Editing a nanobody against a GIY-YIG nuclease family protein

The target, a GIY-YIG nuclease family protein from Bacillaceae: MYVEIDGLHCSVIDIDTIDTKKHFGFIYVTINKLNGKLYLGKKAFRLKNGKVNAWRSYLGSGKEIKRQIQQYGKENFTRYILALGRTSDELTQLEIEYIRKFGAHESGKWLNVRVGSALIRGKP

The starting binder, a nanobody of 116 residues: EVQLVESGGGQVETGGSLRLSCQASGSTYSGLARAWFRQRPGKEREFVATIFSSDSVKTYGSSVKGRFTISRDNAKSTVYLQMNSLKPEDTAVYYCYAPQPGGGSWGQGTQVTVSS

Structure prediction before any mutation:
């Protein structure tokens, strides 16, 4: 499966192929199917205590994405996993790359700007 | 309630092309996502392509990448599936889908048959 955003192609990682023992976390895009709003995020596979979290159903935790999930219902959202990171630092660098690649700091179609992503605030 | 009507199905030889159309009527959300699914003989319904609020965001199943293109004409409330380089394994009933609050709407389907 592939996702295309503004003519940019990304392969989608099959959720059933992911080995959470070999990777720290993932980069994803969540899409509201009703209004087309987009949210780019990262998620670790494990909690601080080492237990695997509910990453399979995770759609995002920013204020605006949560509000839209509550308003529109989670069944109207689709999430695509775009990349895996082996370490926390690698995952953060991947998130920065994807934000820049898609222009996900721009208002309008991206919810990231409205929730004040720390990566957008902290980058030149 | 939105109603979806597919058209453009038919029989075509391997390597040929078809363009499917999905016209929406009734209360439609012109900015809403639209998708194509297909059901091959003896198989479950499978994803083909999605176009979101504009031409700028699309997704494709891996079996159709590079061969199929989804597009939309909001003025006509119509979504298209351009199918090129068709193969016998593309033989299926093709369904249009529109997500809506509380669930989605399906079209009736249009048959595509690709002969070898």
């Amino acid at each position: 499966m592939y996702v295309e955003i503004d003519g940019l192609h990304c392969s989608v990682i099959d959720i059933d192929t992911i080995d959470t023992k070999k990777h720290f976390g993932f980069i994803y895009v969540t899409i509201n199917k009703l209004n087309g709003k987009l949210y780019l995020g990262k998620k670790a596979f494990r909690l601080k205590n080492g237990k695997v979290n509910a990453w399979r159903s995770y759609l995002g935790s920013g204020k605006e994405i949560k509000r839209q999930i509550q308003q529109y219902g989670k069944e109207n959202f689709t999430r695509y996993i775009l990349a895996l990171g082996r370490t926390s630092d690698e995952l953060t660098q991947l998130e920065i790359e994807y934000i820049r690649k898609f222009g996900a700091h721009e208002s309008g179609k991206w919810l990231n700007v409205r929730v004040g992503s720390a990566l957008i605030r902290g980058k030149p | 309630e939105v109603q979806l009507v597919e058209s453009g199905g038919g029989q075509v030889e391997t390597g040929g092309s078809l363009r499917l159309s999905c016209q929406a009527s009734g209360s439609t959300y012109s900015g809403l996502a639209r998708a194509w699914f297909r059901q091959r003989p003896g198989k479950e319904r499978e994803f083909v392509a999605t176009i979101f609020s504009s031409d700028s965001v699309k997704t494709y199943g891996s079996s159709v990448k590079g061969r199929f293109t989804i597009s939309r004409d909001n003025a006509k409330s119509t979504v298209y599936l351009q199918m090129n380089s068709l193969k016998p394994e593309d033989t299926a009933v093709y369904y249009c889908y529109a997500p809506q609050p509380g669930g989605g709407s399906w079209g009736q389907g249009t048959q595509v048959t690709v002969s070898s």

The site is a group of target strands and their adjoining loops. Binder Ser56, Lys58 and Tyr60, running from the CDR2 loop into the framework, form backbone hydrogen bonds with target Asp6, Glu4 and Tyr2, much as neighbouring strands do in a sheet. Nearby, the binder's CDR1 and CDR3 meet the target loop carrying Lys33 and Leu34. Residues are numbered sequentially along each chain, not by an antibody scheme.

All structures and binding outcomes here come from computer modelling, and none is measured. Each mutant is built from and compared with the baseline, meaning the best design so far.

1. Q: True or false: a mutant with phenylalanine in place of Pro99 would outperform the starting design. A: True, it is predicted to bind better, and it becomes the baseline. This CDR3 position rests against target Lys33 before and after, while binder Ala33 stops packing on that lysine. The aromatic ring may offer a broader surface to the hydrocarbon part of the lysine side chain.

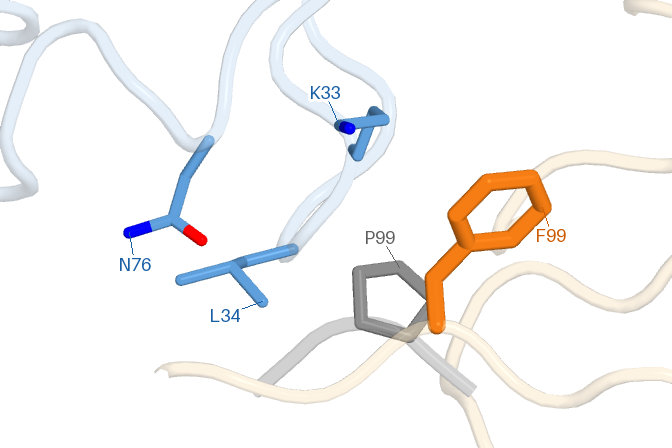
Phenylalanine in place of Pro99, with the old side chain gray, the new one orange, and target Lys33, Leu34 and Asn76 blue. These views use one predicted model apiece and draw its polar contacts as dashes; the description keeps to bonds found in a majority of the models.

2. Q: Suppose the binder had methionine in place of Phe52. What would happen to its binding? A: It would probably weaken greatly. In the baseline, this CDR2 ring lies against target Ile31, Lys33, Thr78 and Tyr80, whereas the mutant has no reliable placement. Methionine is also hydrophobic, which suggests that the patch needs a flat, rigid shape as well.

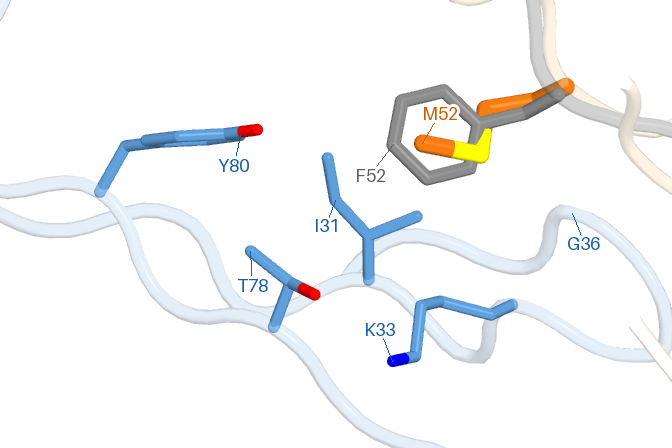
Methionine in place of Phe52, with target Ile31, Lys33, Thr78 and Tyr80.

3. Q: Should I expect proline in place of Val57 to boost binding? A: No, expect a steep decline. Val57 contacts target Ile5 and Leu38 from within the paired stretch of CDR2, and with proline the binding position becomes uncertain. Proline restricts the backbone and may distort the strand pairing on either side.

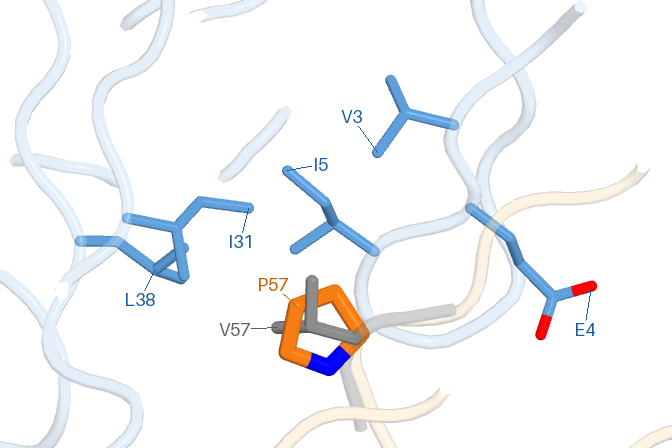
Proline in place of Val57, laid onto the earlier design's pose, with target Val3, Glu4, Ile5 and Leu38.

4. Q: Is the interaction likely to be reinforced by arginine in place of Ser56? A: No, it is predicted to be badly undermined. Ser56 in CDR2 pairs with the backbone of target Asp6 and, in this baseline, hydrogen-bonds to target Lys109. The mutant finds no convincing fit. A long, positive side chain might sit poorly near that lysine, though no dependable contacts show this.

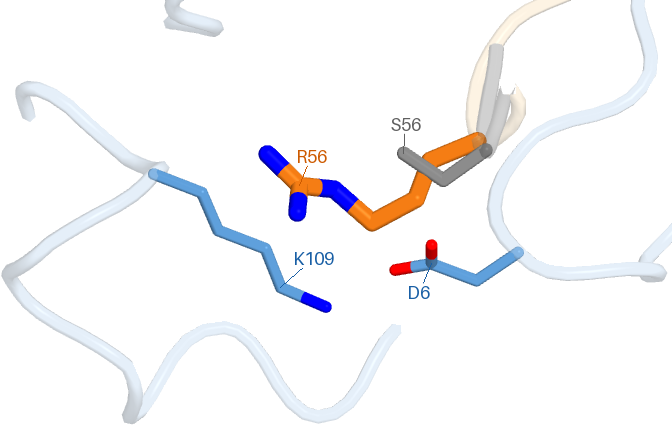
Arginine in place of Ser56, with target Asp6 and Lys109.

5. Q: With tyrosine in place of both Thr59 and Pro101, would you call the result a stronger or weaker binder? A: Much weaker, by prediction. Thr59 in CDR2 sits against target Val3 and Tyr80, and Pro101 in CDR3 against target Leu34. The mutant cannot be placed with confidence. A bulky ring may crowd the paired strands at position 59, but either edit could be responsible.

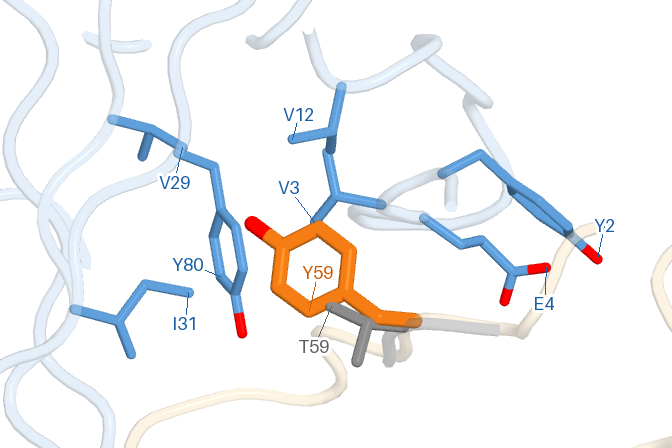
Tyrosine in place of Thr59, laid onto the earlier design's pose, with target Val3, Ile31 and Tyr80.

6. Q: True or false: a mutant with proline in place of Phe52 would outperform the baseline. A: False, it is predicted to underperform. The ring that covers target Ile31, Lys33, Thr78 and Tyr80 is gone, and no trustworthy arrangement emerges. As with methionine, the loss of aromatic packing is a plausible cause.

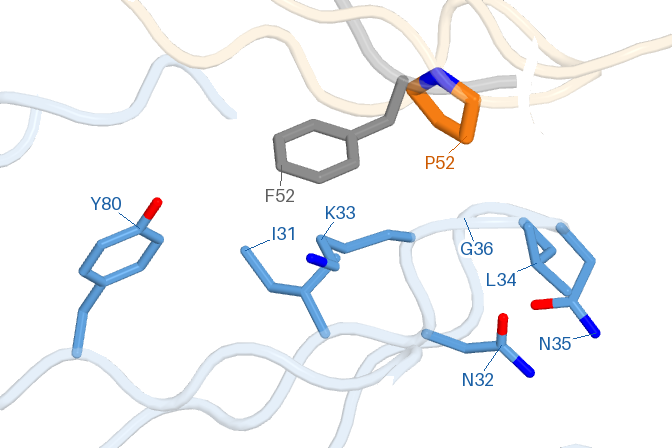
Proline in place of Phe52, with target Ile31, Lys33, Leu34 and Tyr80.

7. Q: Suppose the binder had valine in place of Phe52 and tyrosine in place of Thr59. What would happen? A: Binding is expected to weaken sharply. Both original residues touch target Tyr80, and the mutant's position on the target is unresolved. Shrinking one side chain and enlarging the other may spoil the fit to the target's strands, although their effects cannot be separated.

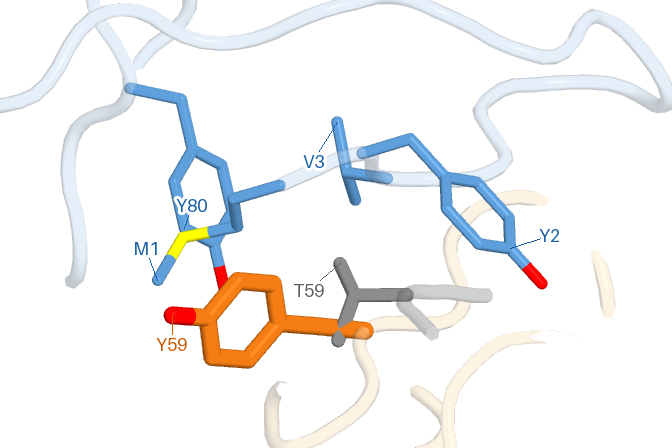
Tyrosine in place of Thr59, with target Met1, Tyr2, Val3 and Tyr80.

8. Q: Should I expect tyrosine in place of Phe52, together with lysine in place of Ser56, to boost binding? A: No, expect little change, so the baseline stays. Tyr52 keeps a ring against target Ile31 and Lys33 and hydrogen-bonds to target Tyr80. Lys56 preserves the pairing with target Asp6 but lacks the bond to target Lys109. A gain may offset a loss, or both edits may be neutral. Since lysine is tolerated here, length and charge alone do not explain the arginine result.

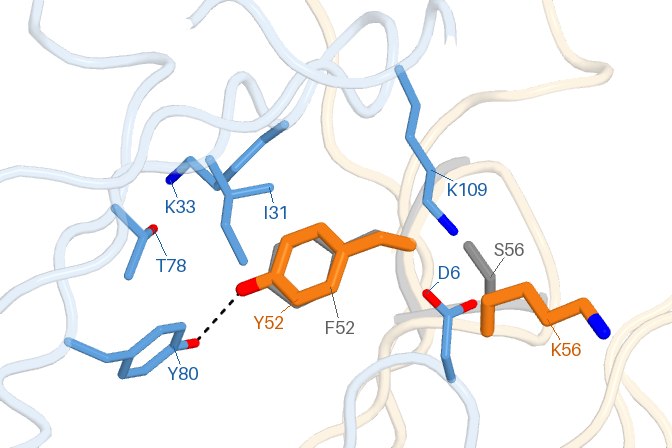
Tyrosine in place of Phe52 and lysine in place of Ser56, with target Asp6, Ile31, Lys33, Tyr80 and Lys109.

9. Q: Is the interaction likely to be reinforced by tyrosine in place of Val57? A: No, its predicted strength is left about as it is, and the edit is not kept. The binder adopts a different pose, with Tyr57 against target Ile96 and Arg100 instead of Ile5 and Leu38. The tie therefore does not show that tyrosine fits where valine sits.

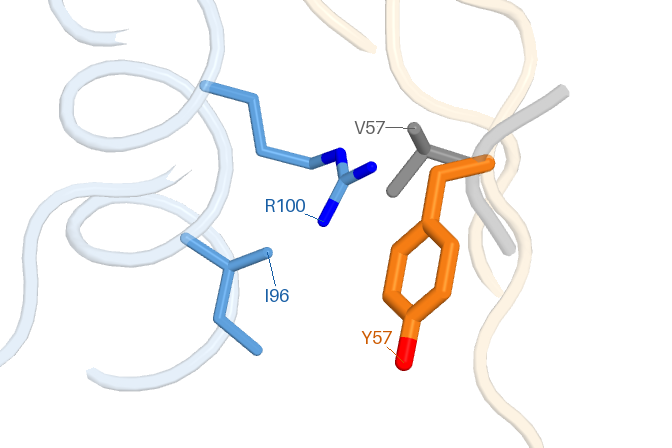
Tyrosine in place of Val57, with the old binder laid onto the new pose beside target Ile96 and Arg100.

10. Q: With leucine in place of Ser56, would you call the result a stronger or weaker binder? A: Weaker, as modelled. Leucine's side chain cannot hydrogen-bond to target Lys109, and the mutant has no well-defined pose. A hydrophobic group may be ill suited to the charged surroundings of target Asp6 and Lys109.

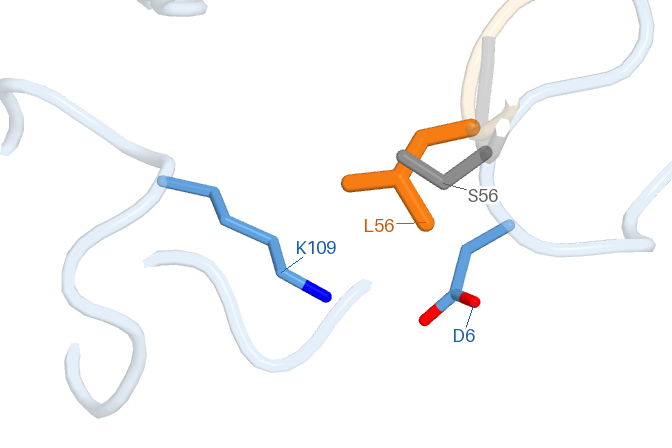
Leucine in place of Ser56, with target Asp6 and Lys109.

11. Q: True or false: a mutant with glutamate in place of Phe52 and tryptophan in place of Thr59 would outperform the baseline. A: False, its predicted binding falls far short. No credible complex results. Glutamate would bring charge to the largely nonpolar patch around target Ile31, and tryptophan would add bulk beside target Val3 and Tyr80. Either or both could be at fault.

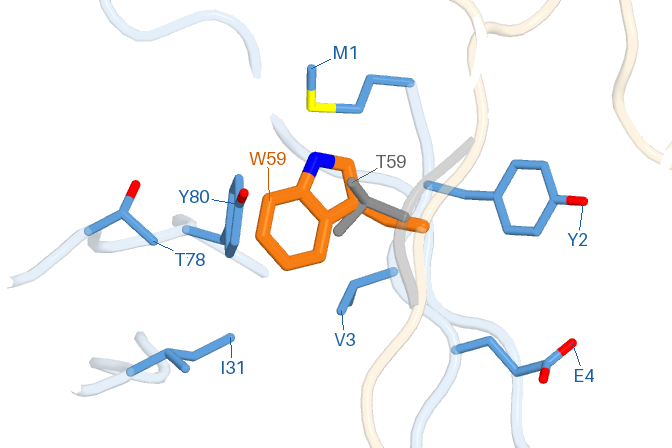
Tryptophan in place of Thr59, laid onto the earlier design's pose, with target Val3, Ile31, Thr78 and Tyr80.

12. Q: Suppose the binder had asparagine in place of Ser53 and arginine in place of Pro101. What would happen? A: Binding is predicted to improve greatly, and both edits join the baseline. In CDR2, Ser53 hydrogen-bonds to the backbone of target Asn35 and Gly36, whereas Asn53 bonds to that of target Leu34 and Gly36 and leans on Asn35. Arg101 retains the contact with target Leu34 and reaches a target helix, lying against Tyr72 and bonding to the backbone of Gln71. Longer polar side chains seem to engage more of the surface, but neither edit can be credited alone.

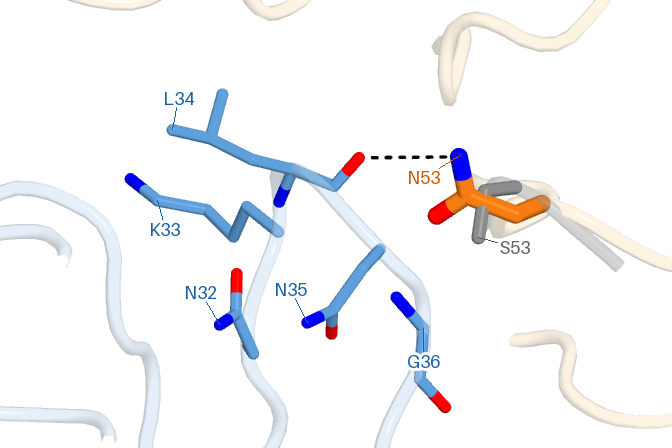
Asparagine in place of Ser53, with target Asn32, Lys33, Leu34, Asn35 and Gly36.

13. Q: Should I expect glycine in place of Leu32 to boost binding? A: Yes, a boost is predicted, and the edit is carried forward. Leu32 in CDR1 touches target Leu34 in the starting design but has no consistent partner in this baseline. Glycine only grazes target Lys33 and Leu34. However, binder Ala33 gains a backbone hydrogen bond and packing with target Lys33, and binder Ser56 regains packing on target Asp6. A smaller, more flexible residue may let its neighbour settle against the target.

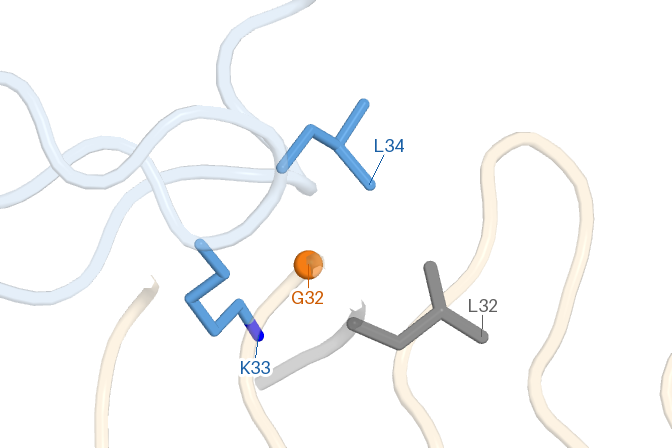
Glycine in place of Leu32, with target Lys33 and Leu34.

14. Q: Is the interaction likely to be reinforced by asparagine in place of Gly32 and alanine in place of Arg101? A: No, it is computed to be about the same, and neither edit is kept. Asn32 packs against target Leu34, while Ala101 gives up target Tyr72 and merely brushes Leu34 and Asn76. The new contact may compensate for the lost one, or arginine may contribute less than its reach suggests.

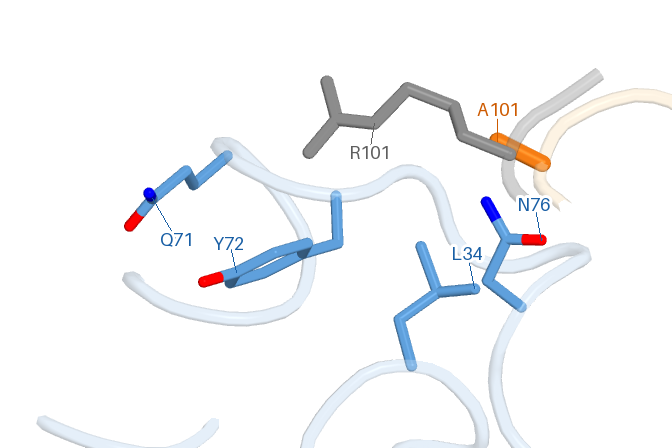
Alanine in place of Arg101, with target Leu34, Gln71, Tyr72 and Asn76.

15. Q: With aspartate in place of Val57 and serine in place of Arg101, would you call the result stronger or weaker? A: Far weaker in predicted binding. The pose changes: Asp57 finds no lasting partner, and Ser101 leaves target Tyr72 for glancing contact with target Asn35 and Lys109. Since the previous mutant tolerates losing arginine, the likelier cause is a charge facing hydrophobic target Ile5 and Leu38, though that edit is not tested alone.

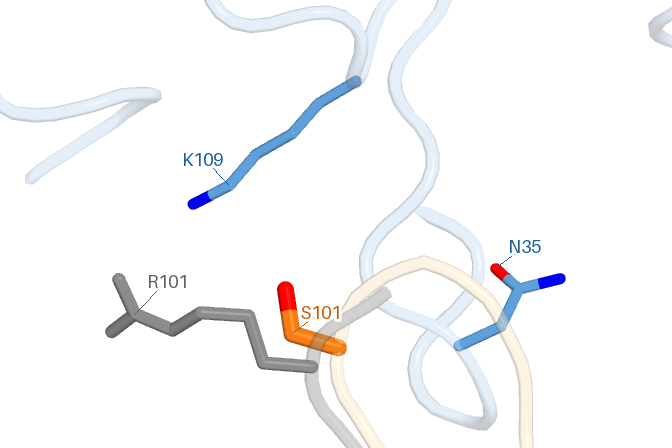
Serine in place of Arg101, with the old binder laid onto the new pose beside target Asn35 and Lys109.

16. Q: True or false: a mutant with tryptophan in place of Ala33 would outperform the baseline. A: False, it is expected to underperform by a wide margin. Tryptophan in CDR1 still touches target Lys33 but loses alanine's backbone hydrogen bond to it. Binder Val57 also picks up target Ile31, and binder Ser56 stops packing on target Asp6. The large ring probably holds the two backbones apart and shifts the interface.

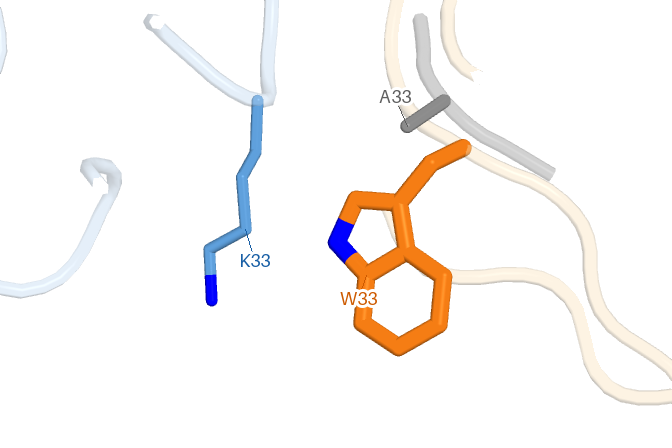
Tryptophan in place of Ala33, with target Lys33.

17. Q: Suppose the binder had tyrosine in place of Phe99. What would happen to its binding? A: Little change is predicted, and phenylalanine stays. Either ring rests on target Lys33, and the added hydroxyl finds no hydrogen-bonding partner on the target. The ring itself appears to be what matters.

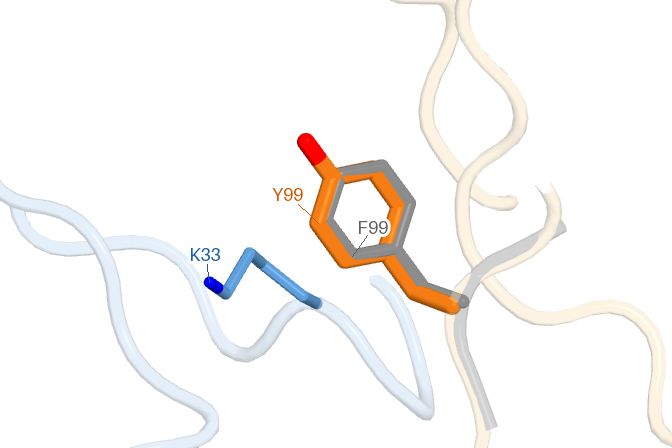
Tyrosine in place of Phe99, with target Lys33.

The best design overall is mutant 13, predicted to bind far better than the start, with a confidently modelled interface. It carries glycine in place of Leu32, asparagine in place of Ser53, phenylalanine in place of Pro99 and arginine in place of Pro101.

Its sequence: EVQLVESGGGQVETGGSLRLSCQASGSTYSGGARAWFRQRPGKEREFVATIFNSDSVKTYGSSVKGRFTISRDNAKSTVYLQMNSLKPEDTAVYYCYAFQRGGGSWGQGTQVTVSS

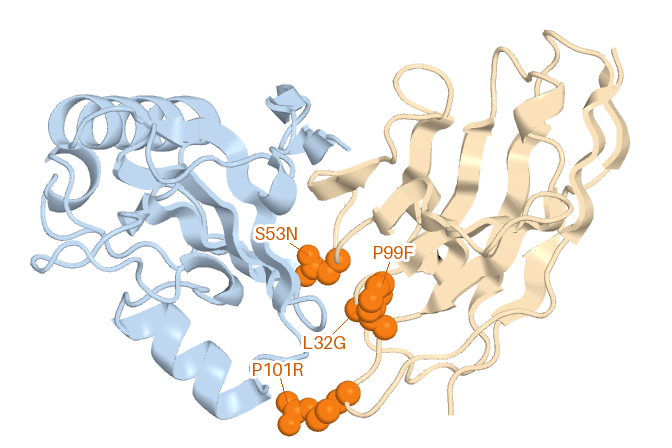
The whole final complex, with the target pale blue, the binder pale orange and the side chains that differ from the start as orange spheres.

For this target, the predictions favor a binder whose backbone at positions 56, 58 and 60 pairs with target Asp6, Glu4 and Tyr2. Compact side chains suit that stretch: serine at 56 near target Lys109, valine at 57 against target Ile5 and Leu38, and threonine at 59 against target Val3 and Tyr80.

They also favor surrounding target Lys33 with aromatic rings at binder positions 52 and 99 and a small alanine at 33, whose backbone bond seems helped by glycine at 32. Asparagine at 53 and arginine at 101 are favored as a pair, meeting the target's Asn35 loop and Tyr72, although alanine at 101 does about as well when position 32 is asparagine.

The predictions argue against removing the aromatic ring at binder position 52, and against arginine or leucine at 56, proline at 57 and tryptophan at 33. Aspartate at 57 and large rings at 59 also look best avoided, though that evidence comes only from combined edits.